# Editing an antibody Fv against a Campbellbacteria protein

The target was the dATP/dGTP diphosphohydrolase N-terminal domain-containing protein from Candidatus Campbellbacteria.

Target sequence (residues written without a prefix): MERYQYARAVEKMMEAIPKEIGERKFHSEKHAYACSAEEKYAHCKYLLNNVLSLFDIGKKEKASRHLAFAQALLWTQSKFSIKELMEANMPDEAEFSEYK

Starting Fv (heavy chain H:, light chain L:, each numbered sequentially): VH: QVQLVQSGAEVKKPGASVKVSCKASGYTKFNNSVNWVRQAPGQGLEWMGLIVRNDGEANYAQKLQGRVTMTTDTSTSTAYMELRSLRSDDTAVYYCARQDHLHYLEYWGQGTLVTVSS VL: DIQMTQSPSSLSASVGDRVTITCKASQNIGNYLGWYQQKPGKAPKRLIYSASKLESGVPSRFSGSGSGTEFTLTISNLQPEDFATYYCQQTFGATFTFGQGTKLEIK

All structures and binding outcomes here were predicted by computer, and none was measured.

## The heavy-chain loops and CDR-L3

The first variant, H:R53S, showed a predicted gain in affinity and became the reference. The starting design could not be placed reliably on the target, whereas this one could. H:S53 made no consistent contact itself, so the benefit may have come from removing a long, positively charged side chain.

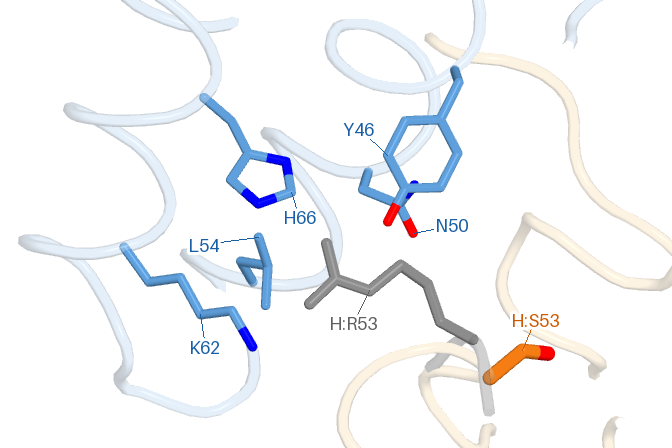
H:R53S near target Y46, N50, L54, K62 and H66, with the old side chain in gray, the new one in orange and the target's residues in blue. In every panel, a dashed line is a polar contact in that particular model; the text goes by what most predictions agree on, which may be fewer bonds.

Following H:N32D and L:T91N, the Fv was predicted to bind far less tightly, and both edits were dropped. H:N32 had rested against target N49, and the backbone of L:T91 had hydrogen-bonded to target R3. The variant had no dependable binding orientation, and the damage could not be assigned to either edit.

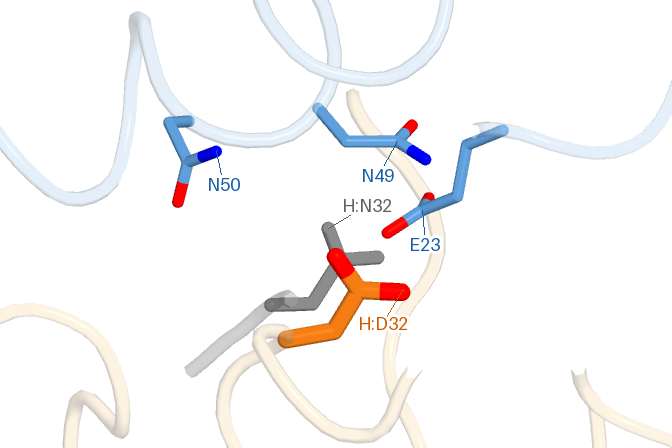
H:N32D beside target E23, N49 and N50.

Next came L:F92E, and predicted binding held about level, leaving the reference unchanged. Glutamate gave up the phenylalanine's packing against target Y99 but kept the backbone hydrogen bond to R3. This suggested that the main chain mattered more here than the ring.

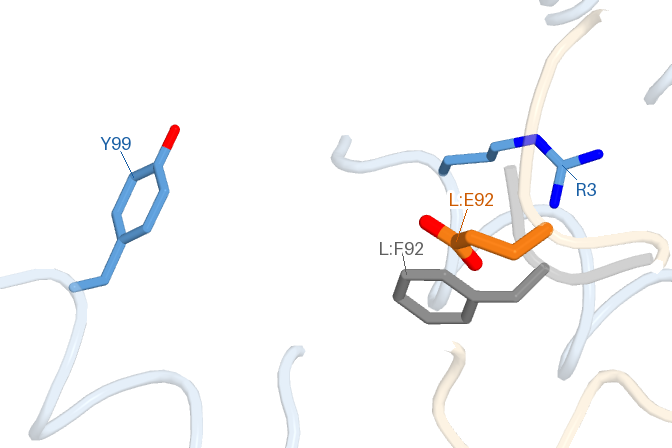
L:F92E with target R3 and Y99.

By the model's reckoning, H:D55P with L:I29F made a stronger binder, which became the reference. H:D55 had lain against target L54, I57 and K59 and formed salt bridges with K59 and K62. Proline kept the packing against I57 and K59, while H:E57 took over the K59 salt bridge and H:N32 lost its packing against N49. A rigid, nonpolar ring plausibly suited the surface at I57. Neither L:I29 nor L:F29 touched the target steadily, but an indirect contribution could not be excluded.

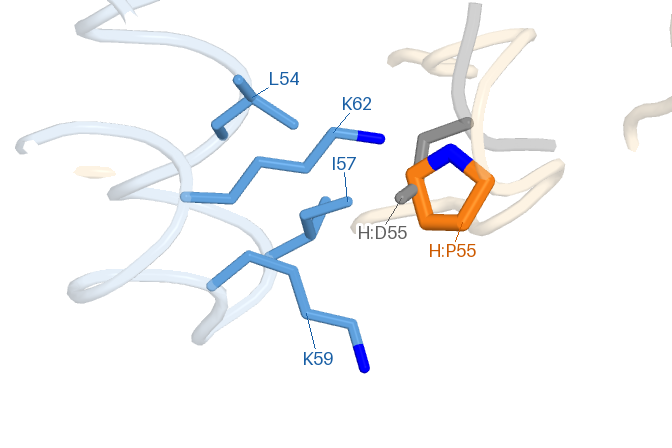
H:D55P among target L54, I57, K59 and K62.

The variant with H:N31S and H:S33A showed a loss in computed affinity and was set aside. H:N31 had grazed target Y46 and N50, and its replacement grazed E23. H:A33, lacking a hydroxyl, lost the serine's hydrogen bond to target S53. A new backbone hydrogen bond from H:N32 to N50 apparently did not compensate, though the step did not show which edit was costly.

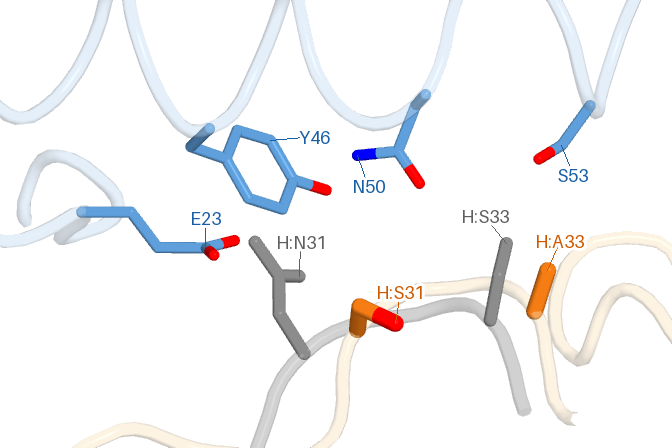
H:N31S and H:S33A with target E23, Y46, N50 and S53.

## CDR-H3 and the target's N-terminal helix

With H:L102V and L:A94L, the Fv was expected to bind far more weakly, so the reference stood. H:L102 had packed against target A7 and E11, and L:A94 against D56, but the edited Fv found no convincing placement. Valine may have been too short to reach the helix, or leucine too bulky beside D56.

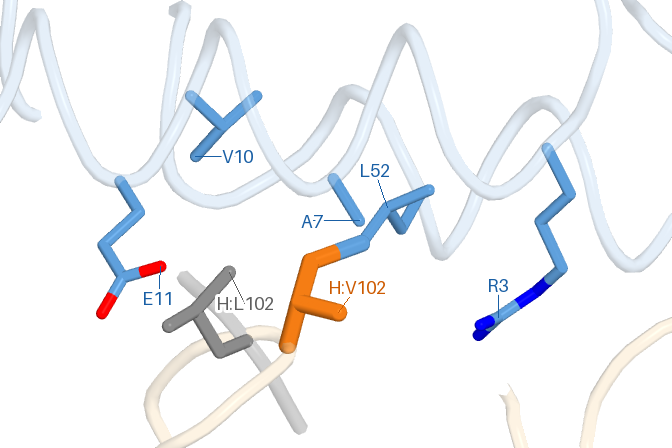
H:L102V with target R3, A7, V10, E11 and L52.

For H:H101V, predicted binding worsened, and histidine was retained. Both side chains packed against target V10, M14 and N49, so the contacts alone did not explain the loss. The flat, partly polar imidazole may have fitted this mixed surface better than a branched aliphatic group.

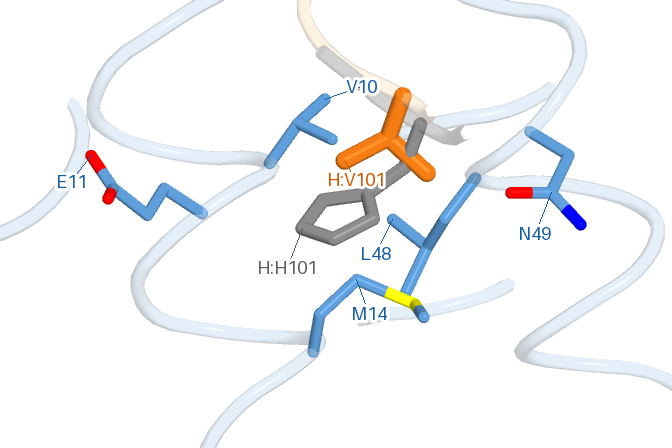
H:H101V against target V10, E11, M14, L48 and N49.

## CDR-H2 and the surface around target I57

The model judged the variant with H:N32Y and H:E57N a weaker binder, and it was discarded. H:N32 had hydrogen-bonded to target N50, which tyrosine only brushed. H:E57 had formed a salt bridge with target K59, whereas neutral H:N57 leaned on target I57. Either lost polar interaction could have accounted for the decline.

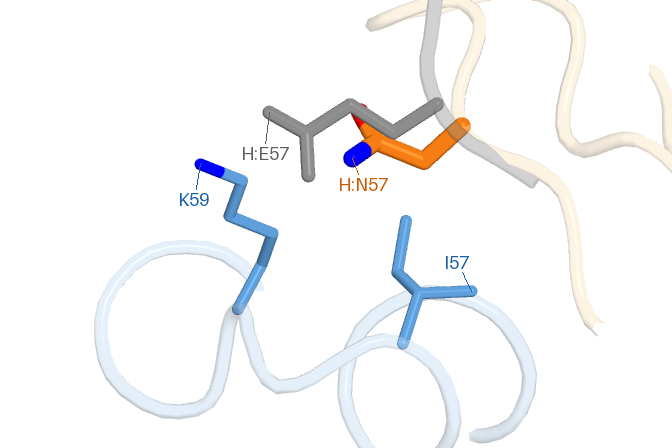
H:E57N beside target I57 and K59.

Combining H:N54S with L:T91I brought a large loss in predicted affinity, and neither was kept. H:N54 had hydrogen-bonded to target K62, while the shorter serine merely skimmed Y46, L54 and K62. L:I91 preserved the backbone bond to R3, but the salt bridge from L:K53 to target E15 and the packing of L:A94 against D56 disappeared. Such scattered losses suggested a shift in how the Fv sat.

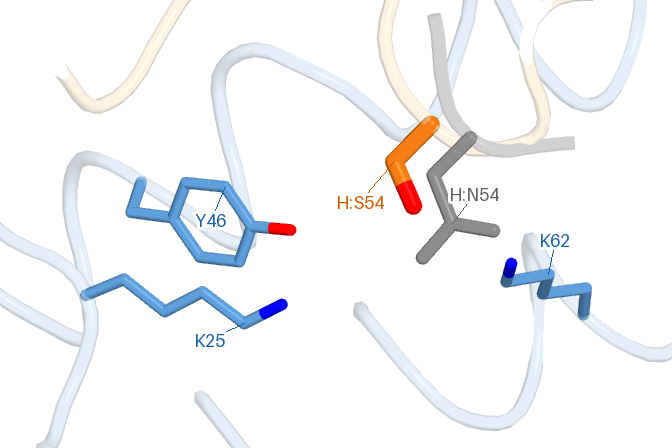
H:N54S with target K25, Y46 and K62.

After H:A58E, modelled binding was less tight, and alanine stayed. It had lightly touched target I57, whereas glutamate found no steady partner, and H:P55 lost its packing against K59. A larger side chain with an unpaired charge may have unsettled the loop for no return.

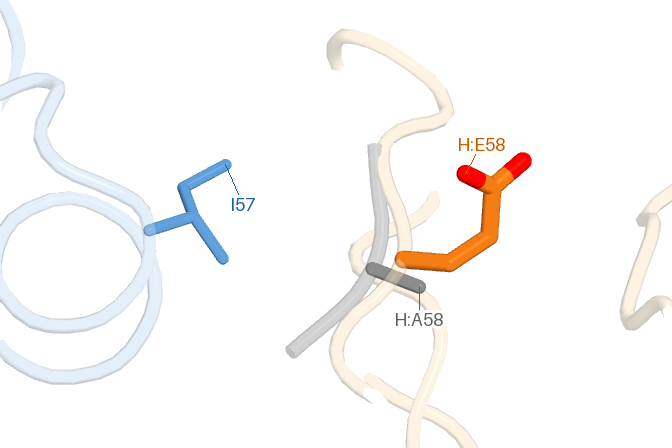
H:A58E near target I57.

## CDR-H1, CDR-L1 and their neighbours

The next step joined H:K29S to L:G93S, and predicted binding improved, giving a new reference. H:K29 had made no stable contact, but serine packed against target E23 and hydrogen-bonded to it. L:S93 lost the glycine's backbone bond to R3, keeping only a glancing contact, and H:P55 ceased to pack against K59. The new hold on E23 was the likeliest source of the gain, although neither edit was tested alone.

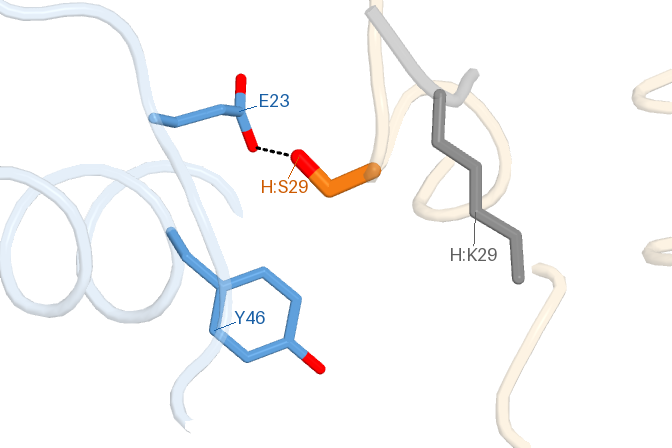
H:K29S with target E23 and Y46, the old binder laid onto the new pose.

By the model's estimate, H:N54D with L:N31K bound about as well as the reference, which was retained. H:D54 turned the hydrogen bond with target K62 into a salt bridge, and L:K31 formed one with E11 where asparagine had made no lasting contact. The cost of stripping water from the added charges may have offset their attraction.

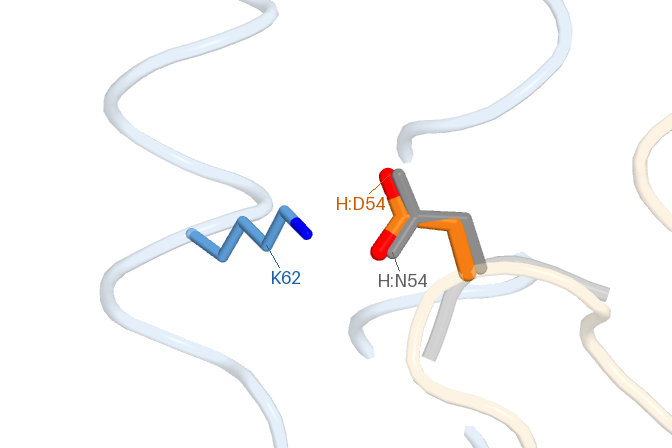
H:N54D beside target K62.

Variant L:Y32N lost predicted affinity and was not carried forward. Tyrosine had packed against target A7, which asparagine scarcely reached. L:S50 gained a hydrogen bond to E11, but this apparently could not replace the nonpolar surface of the larger side chain.

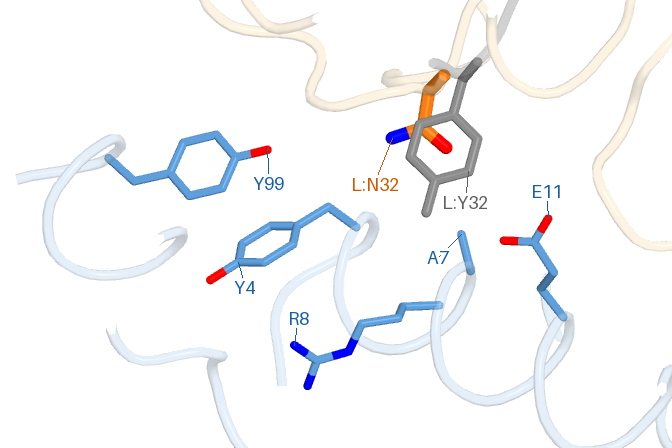
L:Y32N with target Y4, A7, R8, E11 and Y99.

## CDR-H3 and the surface around target S53

Following H:V52Y and H:H101F, the Fv was predicted to bind far less tightly, and both were rejected. H:Y52 still packed against target S53 and I57, and H:F101 added E11 to the histidine's contacts with V10, M14 and N49. L:S50 also gained a hydrogen bond to E11. However, H:E57 lost its salt bridge with K59, and H:H103 its packing against target S53. One or both larger rings may have displaced these neighbours.

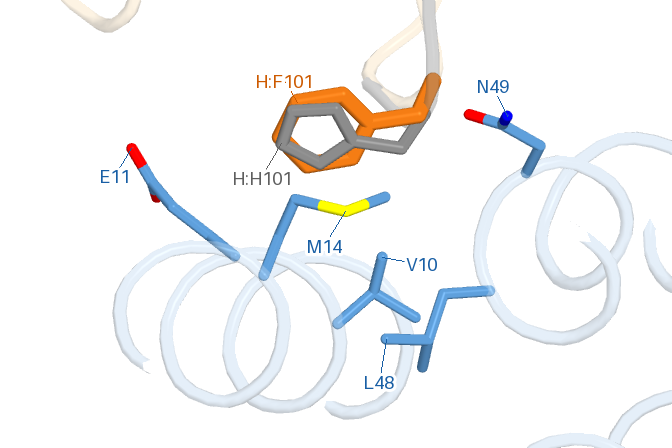
H:H101F against target V10, E11, M14, L48 and N49.

Then came H:S33A with H:H103S, for which computed binding improved, and the pair entered the reference. H:H103 had hydrogen-bonded to target R3, S53 and D56 and packed against L52 and S53, while serine kept only the bond to R3. H:A33 just brushed target N50 and S53, losing the serine's bond to the latter, and H:Q99 lost its bond there too. In exchange, H:N31 packed against Y46 and hydrogen-bonded to its backbone and to N50.

Smaller side chains may have let CDR-H1 settle onto the target. That would also fit the earlier loss with H:S33A, when H:N31 had been replaced and H:H103 remained.

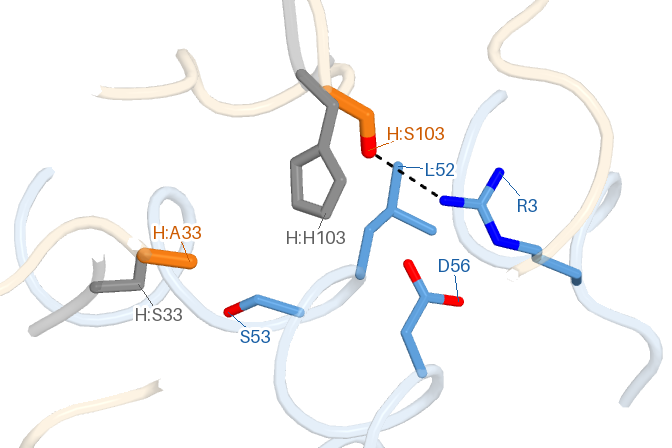
H:H103S and H:S33A with target R3, L52, S53 and D56.

The model rated H:Q99R with L:Y32I about as good a binder as the reference, which stayed. H:Q99 had hardly touched target S53, whereas arginine packed against it, hydrogen-bonded to it and formed a salt bridge with D56, but lay near the like charge of R3. L:I32 kept the tyrosine's packing against F96 and lost that against A7. L:N31 gained a hydrogen bond to R8, while H:N31 lost its hold on Y46 and N50. The gains and losses seemed to cancel.

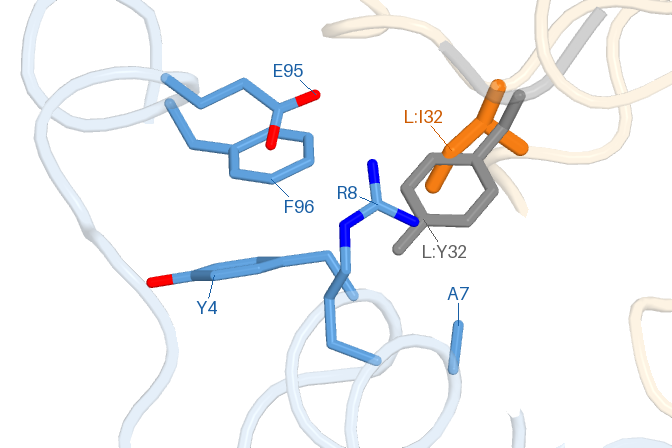
L:Y32I with target Y4, A7, R8, E95 and F96.

## The interface as a whole

The best design carried H:K29S, H:S33A, H:R53S, H:D55P, H:H103S, L:I29F and L:G93S. It had a confidently modelled interface and was predicted to bind far better than the start.

Final Fv: VH: QVQLVQSGAEVKKPGASVKVSCKASGYTSFNNAVNWVRQAPGQGLEWMGLIVSNPGEANYAQKLQGRVTMTTDTSTSTAYMELRSLRSDDTAVYYCARQDHLSYLEYWGQGTLVTVSS VL: DIQMTQSPSSLSASVGDRVTITCKASQNFGNYLGWYQQKPGKAPKRLIYSASKLESGVPSRFSGSGSGTEFTLTISNLQPEDFATYYCQQTFSATFTFGQGTKLEIK

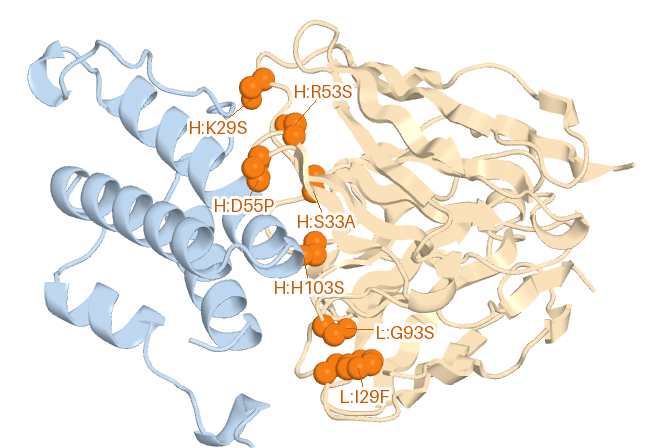
The whole final complex, with the target in pale blue, the binder in pale orange and the side chains that differ from the start as orange spheres.

In CDR-H1, the predictions favored compact polar residues: H:T28 and H:S29 at target E23, H:N31 at E23, Y46 and N50, and H:N32 at N49. H:R98 added a salt bridge to E23. In CDR-H2, they favored modest nonpolar side chains, H:V52 and H:P55, against target I57, flanked by acidic H:E57 for K59 and an acceptor such as H:N54 for K62.

Along the target's N-terminal helix, the preferred design placed the H:H101 ring on V10 and M14, H:L102 on A7 and E11, and the broad L:Y32 ring on A7 and nearby F96, with L:K53 pairing with E11 and E15. Target R3 was held by the small H:S103 and the backbones of L:T91 and L:F92.

The predictions argued against keeping H:R53 and against H:A58E, H:H101V and L:Y32N. Less directly, since the edits came in pairs, they disfavored enlarging H:V52 or L:A94, shortening H:N54 or H:L102, and replacing H:N32 or L:T91. Overall, they favored side chains sized to let the loops sit on the target together, while extra salt bridges brought no clear gain.